The target is Peptidase M23, or possibly a single domain of it. Its binding site combines a helical stretch carrying several charged side chains with neighboring strand and loop residues. The binder is an antibody Fv.

Target sequence: MSSAEKTYMILIRLANENVTPKHLRENAPLIKAVIEKYSQKDCQLVFTSPDGSTFGWLLNTEQPLGKLKAALYGKTKDTDTSPLFNGDSFLGMELGKDFEGTGFSNGWTWLQHHQR

Starting design: VH: QVQLVESGGGVVRPGRSLRLSCAASGFTFSDYAMNWVRQAPGKGLEWVAYISKDGTDKYYRDSVKGRFTISRDDSKNTLYLQMNSLRTEDTAVYYCARPWTPEENPDGTDTAEDVWGLGTTVTVSS VL: DIVMTQSPLSLSVTPGEPASISCRSSQSLVNEIGLNLLDWYLQKPGHSPQLLIYLASNRASGVPDRFSGSGSGTEYTLKISRVEAEDVGVYYCMQTFSSRYTFGQGTKLEIK

Co-folded model of the target and the binder:
């Protein structure tokens, strides 16, 4: 029972009440840590909106996205908080072979090295 | 009308205590974290303390840690700063402030604003 | 604690001319999702401080578009494209990267 490694793009949008100095300082590390664990650090932040509400990641993993989502909304072992809260949005999709873009140089560099 | 009003300042000798209050109105106080910020005469701004909206996280500048205590009473819409063992270098105007949060306007634009009180003066001198 | 260093500390500007204020931090203020945790405040004479720019580049509510913020990492800049008489006051940068917030020393802007 194994999955082939797949490439995904995920999009996260924080609810307005979570776009605060404290939340951005404290929850951003938790979000990154879950994504890195899920992808064994084979991931790349692609963009972040200037106000910090919306950001996107590219990642490779053999694990299903449903498990990543569950980890993002679940409480961590050592805290009474979770990486994402009720009201935060998550969208993830598997990438196919056909992609195009202008800008997003970090994303293009990562994709070129990971999609063969 | 969103408002913060500080009180409790005064003139005291070194080693004494004061308690500052900040009365909040025009917004749901329990939804917001709060700061104390001070400004010595003719000097710049200096952050003093922070309290989270649920009161579980409190942070202090190093020079006041152990002497000052930030607290809140959401049933009274009031923020407090208990200042013990006051020193002459604590002389300042003390502001309470609500840190910025984003607001979505009815026209669909996002903005952020903070709120500050007018300050209360603490003078520590012999 | 993170040290915030502003320059210049004082600035005298002819009305209608641009002004630029820089702020340098003793360490990077970029967090795990690429945000610069640096805000700018203006304190007008006789008034409380008020937020001007948040997260390095976003104008706060009611701030005119002649104000802009930029920078990343350890170096940040506030620009005023055309200074007006109402812009007089002291400008402060402040970091929220650490739980112990720190301000810069302030930059006093005056009209020539």
């Amino acid at each position: 029972m194994s999955s082939a490694e797949k490439t995904y793009m995920i999009l996260i949008r924080l609810a307005n009440e979570n776009v605060t100095p404290k939340h951005l300082r404290e929850n951003a590390p938790l979000i990154k840590a879950v994504i890195e664990k899920y992808s064994q650090k084979d991931c790349q932040l692609v963009f972040t909106s200037p106000d910090g509400s919306t950001f996107g990641w590219l990642l490779n993993t053999e694990q299903p996205l449903g498990k990543l989502k569950a980890a993002l909304y679940g409480k961590t072992k050592d805290t009474d908080t979770s990486p994402l809260f009720n009201g935060d949005s998550f969208l993830g999709m598997e990438l196919g072979k056909d992609f195009e873009g202008t800008g997003f140089s970090n994303g293009w560099t990562w994709l070129q090295h990971h999609q063969r | 009308q969103v408002q913060l009003v500080e009180s409790g300042g005064g003139v005291v000798r070194p080693g004494r205590s004061l308690r500052l209050s900040c009365a909040a109105s025009g917004f749901t106080f329990s939804d917001y974290a709060m700061n104390w910020v001070r400004q010595a005469p003719g000097k710049g701004l200096e952050w003093v303390a922070y309290i989270s909206k649920d009161g579980t996280d409190k942070y202090y500048r190093d020079s006041v840690k152990g002497r000052f205590t930030i607290s809140r009473d959401d049933s009274k819409n009031t923020l407090y700063l208990q200042m013990n063992s006051l020193r002459t270098e604590d002389t300042a105007v003390y502001y309470c402030a609500r840190p910025w949060t984003p607001e979505e306007n009815p026209d669909g634009t996002d903005t952020a604003e903070d709120v500050w009180g007018l300050g209360t003066t603490v003078t520590v001198s012999s | 604690d993170i040290v915030m260093t502003q320059s210049p500390l004082s600035l005298s500007v002819t009305p209608g001319e641009p002004a630029s204020i820089s702020c340098r931090s003793s360490q990077s203020l970029v967090n795990e999702i690429g945000l610069n945790l640096l805000d700018w405040y203006l304190q007008k004479p006789g008034h409380s401080p008020q937020l001007l720019i948040y997260l390095a580049s976003n104008r706060a509510s009611g701030v005119p578009d002649r104000f802009s913020g930029s920078g990343s990492g350890t170096e940040y800049t506030l620009k005023i494209s055309r200074v007006e008489a109402e812009d007089v006051g002291v400008y402060y940068c402040m970091q929220t990267f650490s739980s112990r917030y720190t301000f810069g020393q302030g930059t006093k802007l005056e009209i020539k």

Residues are numbered sequentially along each chain, not by an antibody numbering scheme. All complexes here are modeled, and the binding outcomes are predictions, not measurements. Each design makes one edit to the current lead, initially the starting design.

## Design 1: light-chain Thr96 to Glu

Light-chain Thr96, in CDR-L3, rests against target Pro21 and makes a backbone hydrogen bond to Arg25. Given Thr96 to Glu, the model would expect greatly diminished binding. No reliable bound arrangement emerges. Glutamate might seem a natural partner for arginine, but its longer, charged side chain probably fits poorly beside Pro21. Thr96 stays.

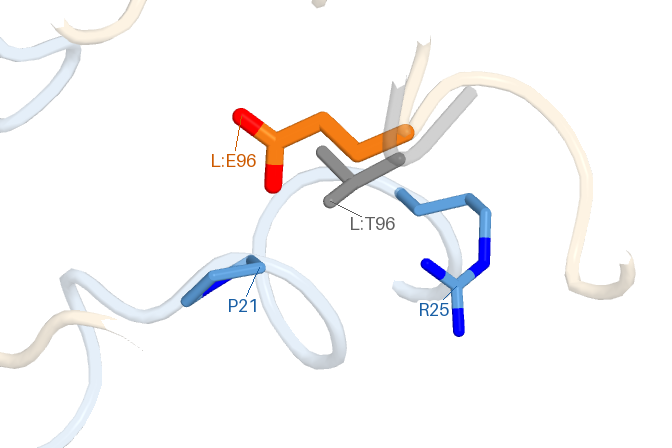
Light-chain Thr96 to Glu, with the old side chain in gray, the new one in orange, and target Pro21 and Arg25 in blue. Each close-up shows one of several predicted models, with close polar atoms joined by dashes; the discussion ignores those that don't recur across predictions.

## Design 2: light-chain Asn58 to Trp

In CDR-L2, light-chain Asn58 lies against target Pro50 and hydrogen-bonds to its backbone. Putting Trp here should make binding much weaker. The complex cannot be modeled with confidence. A bulky indole probably cannot reproduce the small amide's hydrogen-bond geometry against this loop, and the edit is dropped.

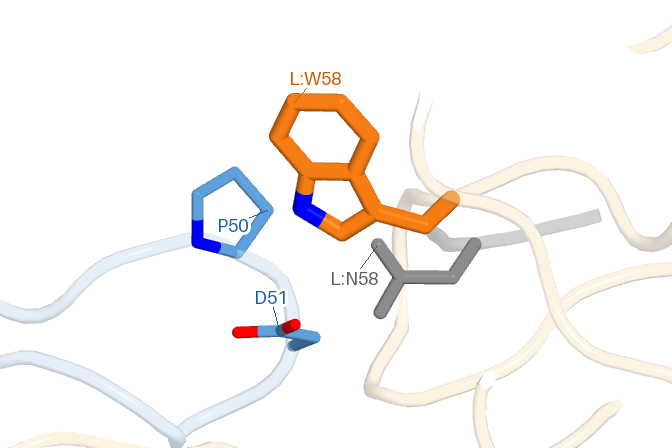
Light-chain Asn58 to Trp, beside target Pro50 and Asp51.

## Design 3: light-chain Leu37 to Pro

Light-chain Leu37, in CDR-L1, leans on target Arg25. Proline at this position is predicted to strongly disfavor binding. The antibody's placement becomes uncertain. Proline has less reach than leucine and restricts the backbone, so it may both lose the contact and distort the loop. Leu37 is retained.

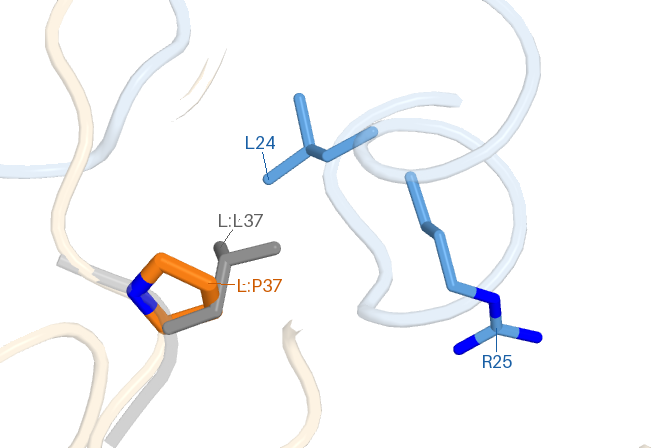
Light-chain Leu37 to Pro, near target Leu24 and Arg25.

## Design 4: light-chain Ser99 to Tyr

Light-chain Ser99, in CDR-L3, only grazes target Arg25. With Ser99 to Tyr, the model expects far poorer binding. It offers no dependable structure to inspect, but there may be too little room for an aromatic ring among the residues surrounding Arg25. The current lead is unchanged.

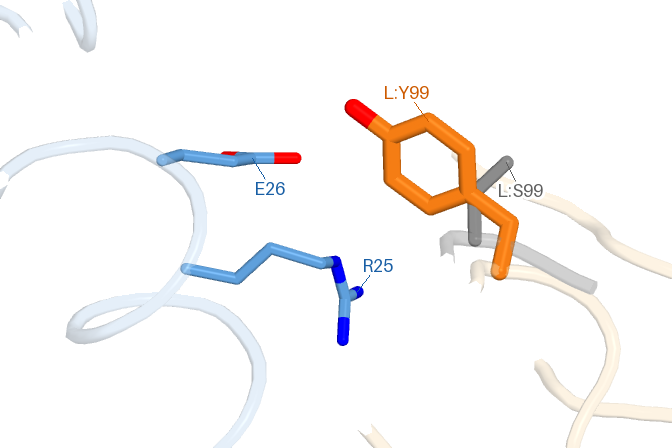
Light-chain Ser99 to Tyr, with target Arg25 and Glu26.

## Design 5: heavy-chain Tyr59 to Met

Heavy-chain Tyr59, in CDR-H2, hydrogen-bonds to target Glu26. Swapping it for Met should weaken binding greatly. The new contacts cannot be assigned reliably. Methionine has no hydroxyl to donate a hydrogen bond to the carboxylate, which plausibly accounts for the loss. Tyr59 stays.

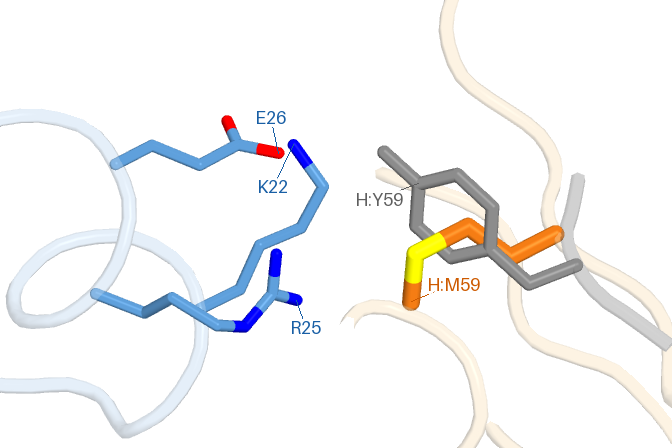
Heavy-chain Tyr59 to Met, near target Lys22, Arg25 and Glu26.

## Design 6: light-chain Gly34 to Ile

Light-chain Gly34, in CDR-L1, makes only glancing contact with target Leu45 and Thr48. Isoleucine here strongly disfavors binding in the prediction, and no convincing complex results. Although a hydrophobic group could suit Leu45, isoleucine branches right beside the backbone, which this loop may not accommodate. The edit is set aside.

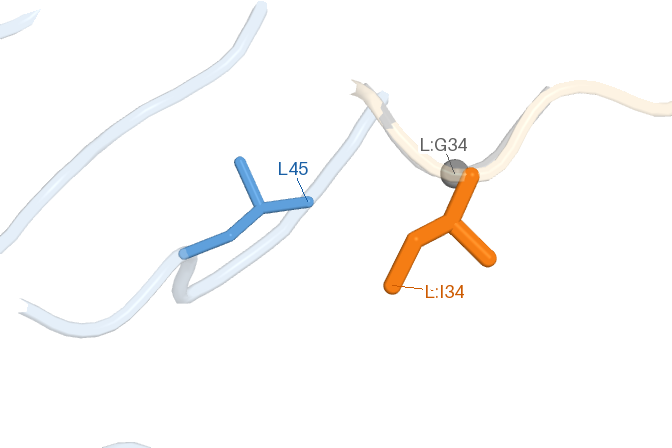
Light-chain Gly34 to Ile, beside target Leu45.

## Design 7: light-chain Gly34 to Glu

The same light-chain glycine, at the fringe of target Leu45 and Thr48, now becomes Glu. Given this edit, the model would expect improved binding. Glu34 settles against Leu45, and light-chain Ile33 gains packing with target Thr48, while heavy-chain Pro102 loses its contact with target Asn16.

Since glutamate fits, size alone is unlikely to explain the isoleucine result. Its unbranched stem may reach Leu45 while leaving the charge in water. This design becomes the current lead.

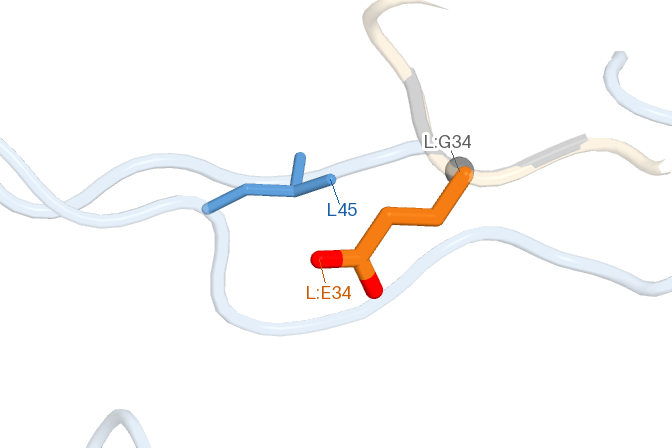
Light-chain Gly34 to Glu, beside target Leu45.

## Design 8: light-chain Ile33 to Leu

Light-chain Ile33, in CDR-L1, sits against target Ala28, Thr48 and Phe55, with a backbone hydrogen bond to Thr48. Changing it to Leu should leave binding about the same. Leucine keeps the hydrogen bond and the Ala28 and Phe55 contacts, but not the packing with Thr48. The two isomers appear to cover this nonpolar patch similarly well. The current lead keeps Ile33.

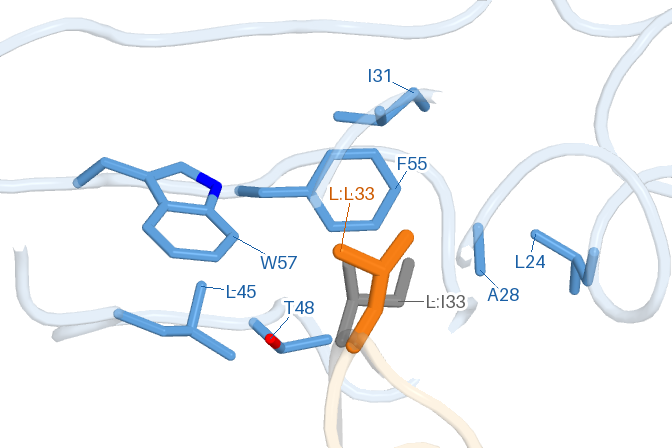
Light-chain Ile33 to Leu, among target residues including Ala28, Thr48 and Phe55.

## Design 9: light-chain Glu32 to Tyr

Light-chain Glu32, in CDR-L1, lies along the target helix at Ala28, Pro29 and Lys32. Tyrosine in its place is computed to disfavor binding heavily, leaving the bound arrangement unresolved. The ring may crowd the helix. Losing a negative charge near Lys32 could also matter, although Glu32 shows no salt bridge. The edit is not kept.

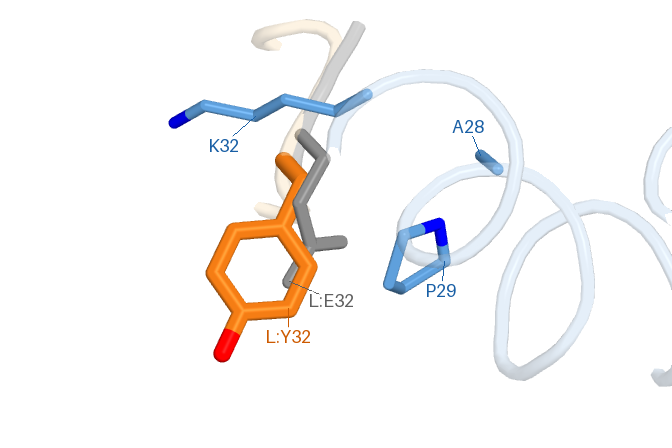
Light-chain Glu32 to Tyr, with target Ala28, Pro29 and Lys32.

## Design 10: heavy-chain Trp100 to Val

Heavy-chain Trp100, in CDR-H3, covers target Thr20 and Pro21. With Trp100 to Val, the model expects sharply diminished binding. Valine merely brushes Pro21. Heavy-chain Pro102 also loses contact with target Val19, and light-chain Leu55 with target Leu24.

Light-chain Ser98 gains a backbone hydrogen bond to target Arg25, and heavy-chain Asp110 is no longer close to target Asp51, but these shifts evidently do not compensate. The broad indole likely supports neighboring contacts as well as its own. Trp100 stays.

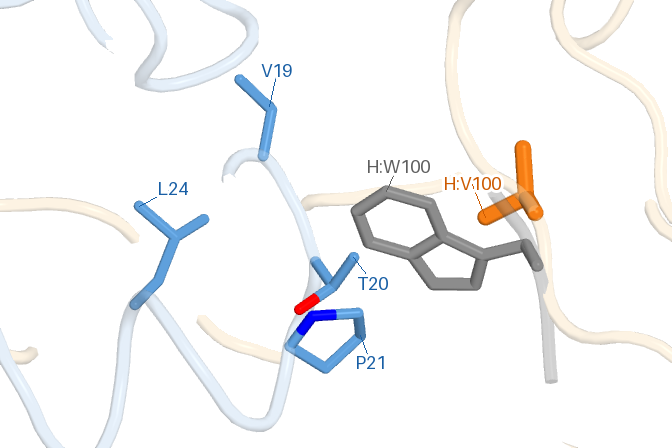
Heavy-chain Trp100 to Val, near target Val19, Thr20, Pro21 and Leu24.

## Design 11: light-chain Phe97 to Glu

Light-chain Phe97, in CDR-L3, has only marginal contact with target Arg25. Introducing Glu should make binding weaker. Glutamate is just as marginal and forms no salt bridge, so the contacts do not explain the decline. The ring may help support the antibody's own loops, and it is retained.

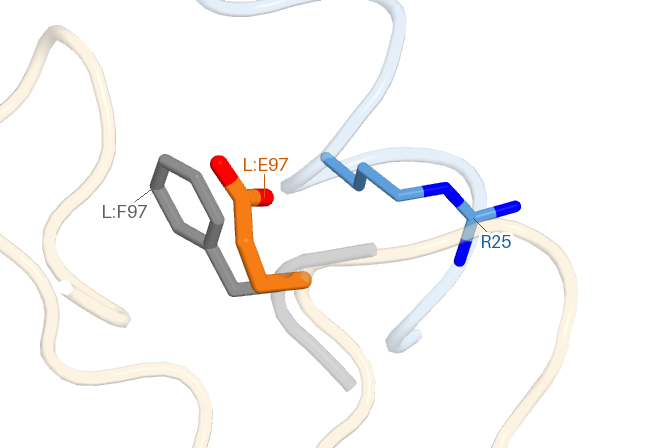
Light-chain Phe97 to Glu, near target Arg25.

## Design 12: light-chain Glu32 to Trp

Light-chain Glu32, still against target Ala28, Pro29 and Lys32, now becomes Trp. This edit is predicted to strongly disfavor binding, and it yields no trustworthy placement. Tyrosine and tryptophan both add bulk and remove charge, so either effect could be responsible. The current lead keeps Glu32.

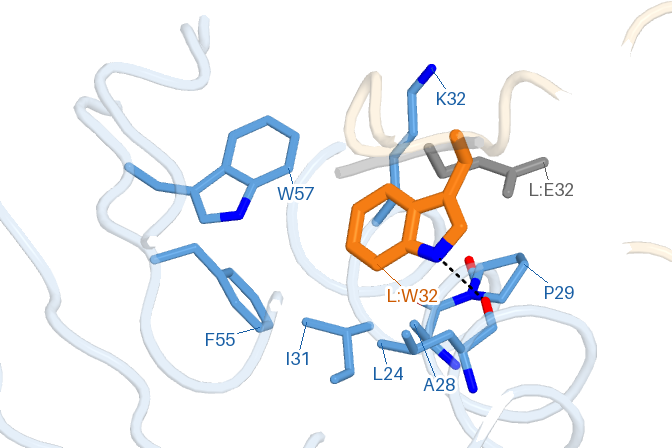
Light-chain Glu32 to Trp, among target residues including Ala28, Pro29, Lys32 and Phe55.

## Design 13: heavy-chain Asp57 to Trp

Heavy-chain Asp57, in CDR-H2, rests against target Lys22 and forms a salt bridge with it, but also lies near the like-charged Glu26. Given Asp57 to Trp, the model would expect much poorer binding. Tryptophan still touches Lys22 but cannot pair with its charge. The salt bridge seems to be worth more than relief from Glu26, and Asp57 stays.

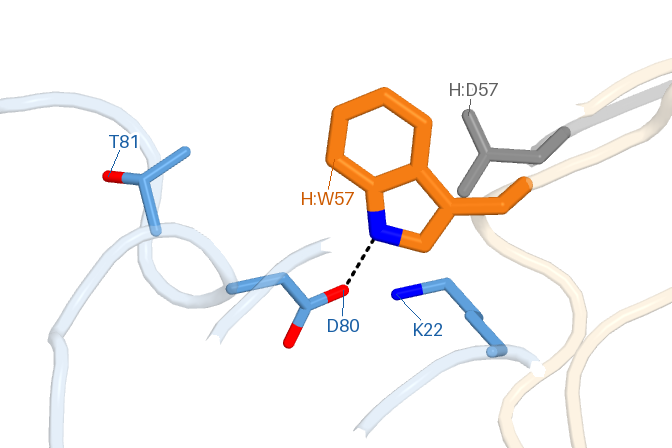
Heavy-chain Asp57 to Trp, with target Lys22, Asp80 and Thr81.

## Design 14: heavy-chain Asp110 to Ser

Heavy-chain Asp110, in CDR-H3, sits close to another negative side chain, target Asp51. Replacing it with Ser should make binding tighter. Ser110 hydrogen-bonds to Asp51, so a small neutral donor probably turns a repulsion into an attraction. Unlike heavy-chain Asp57, this aspartate has no salt bridge with the target to lose. The edit joins light-chain Glu34 in the current lead.

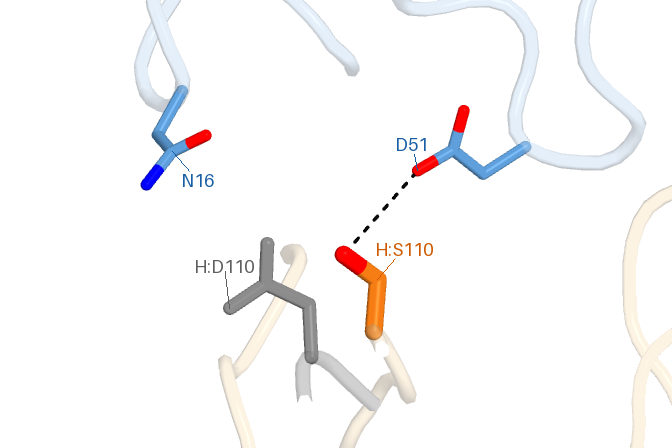
Heavy-chain Asp110 to Ser, near target Asn16 and Asp51.

## Design 15: heavy-chain Pro102 to Leu

Heavy-chain Pro102, in CDR-H3, contacts target Val19. Leucine at this position favors binding in the prediction. It keeps Val19 and also reaches target Asn16 and Asp51. Heavy-chain Thr101 gains hydrogen bonds to the backbone of Asn16 and Val19, and heavy-chain Ser110 now hydrogen-bonds to Asn16, while heavy-chain Ser52 loses contact with target Lys22.

Greater reach and a backbone freed from the proline ring may together let the loop fit more closely. The edit is carried forward.

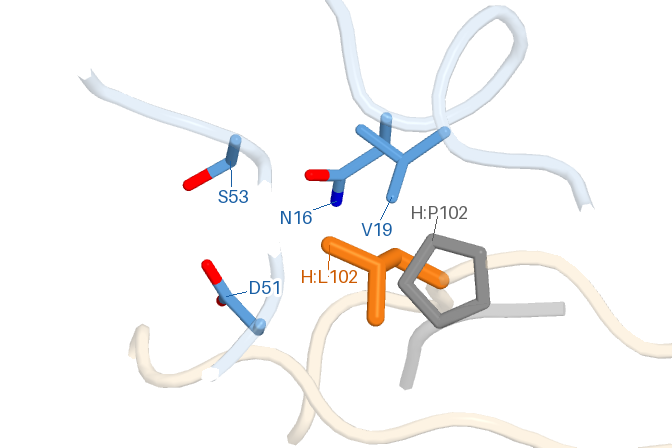
Heavy-chain Pro102 to Leu, with target Asn16, Val19, Asp51 and Ser53.

## Design 16: light-chain Ile33 to Leu

In the updated lead, light-chain Ile33 touches target Ala28 and Phe55 and retains its backbone hydrogen bond to Thr48. With Leu in this background, the model expects essentially unaltered binding. Leucine preserves those interactions and adds target Pro29 and Trp57, while light-chain Leu35 gains contact with Phe55. Extra contacts apparently need not mean a better fit. Ile33 remains.

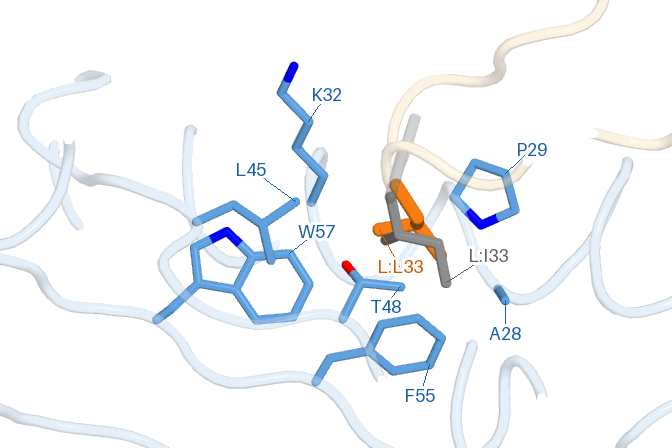
Light-chain Ile33 to Leu, among target residues including Ala28, Pro29, Phe55 and Trp57.

## Design 17: heavy-chain Tyr50 to Thr

Heavy-chain Tyr50, in CDR-H2, lies against target Lys22. Substituting Thr should make little difference to binding. Threonine has no persistent contact with the target, but heavy-chain Ser52 regains its contact with Lys22, which may offset the missing ring. The current lead is unchanged.

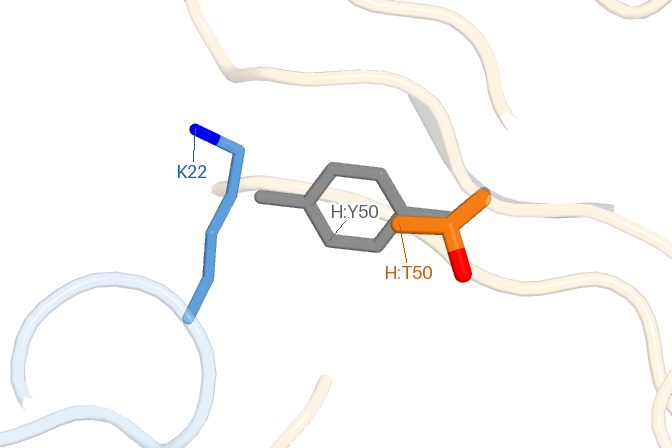
Heavy-chain Tyr50 to Thr, near target Lys22.

## What this target wants from a binder

The best of the series is design 15, combining light-chain Gly34 to Glu with heavy-chain Asp110 to Ser and Pro102 to Leu. Its predicted binding is far better than that of the starting design, and its interface is modeled with confidence.

Final design: VH: QVQLVESGGGVVRPGRSLRLSCAASGFTFSDYAMNWVRQAPGKGLEWVAYISKDGTDKYYRDSVKGRFTISRDDSKNTLYLQMNSLRTEDTAVYYCARPWTLEENPDGTSTAEDVWGLGTTVTVSS VL: DIVMTQSPLSLSVTPGEPASISCRSSQSLVNEIELNLLDWYLQKPGHSPQLLIYLASNRASGVPDRFSGSGSGTEYTLKISRVEAEDVGVYYCMQTFSSRYTFGQGTKLEIK

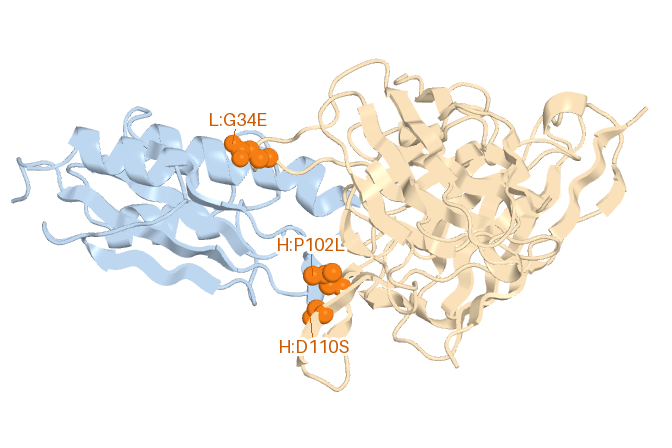
The whole final complex, with the target in pale blue, the binder in pale orange, and side chains that differ from the start as orange spheres.

On the heavy chain, the predictions favor an acid at position 57 for target Lys22, a hydrogen-bonding tyrosine at 59 for target Glu26, and a large aromatic at 100 over target Val19 to Pro21. Near target Asn16 and Asp51, they prefer leucine to proline at 102 and a small neutral donor to an acid at 110. Position 50 tolerates threonine in place of its ring.

On the light chain, they favor glutamate at 32 along the target helix, isoleucine or leucine at 33 against target Ala28 and Phe55, and glutamate at 34 beside target Leu45. Light-chain Asn58 suits the backbone of target Pro50, while light-chain Leu37, Thr96, Phe97 and Ser99 are best preserved around target Arg25.

The predictions argue against aromatic bulk at light-chain 32, 58 and 99, isoleucine at 34 and proline at 37. They also discourage glutamate at light-chain 96 or 97, where simply placing an acid near the target's arginine does not improve the modeled binding.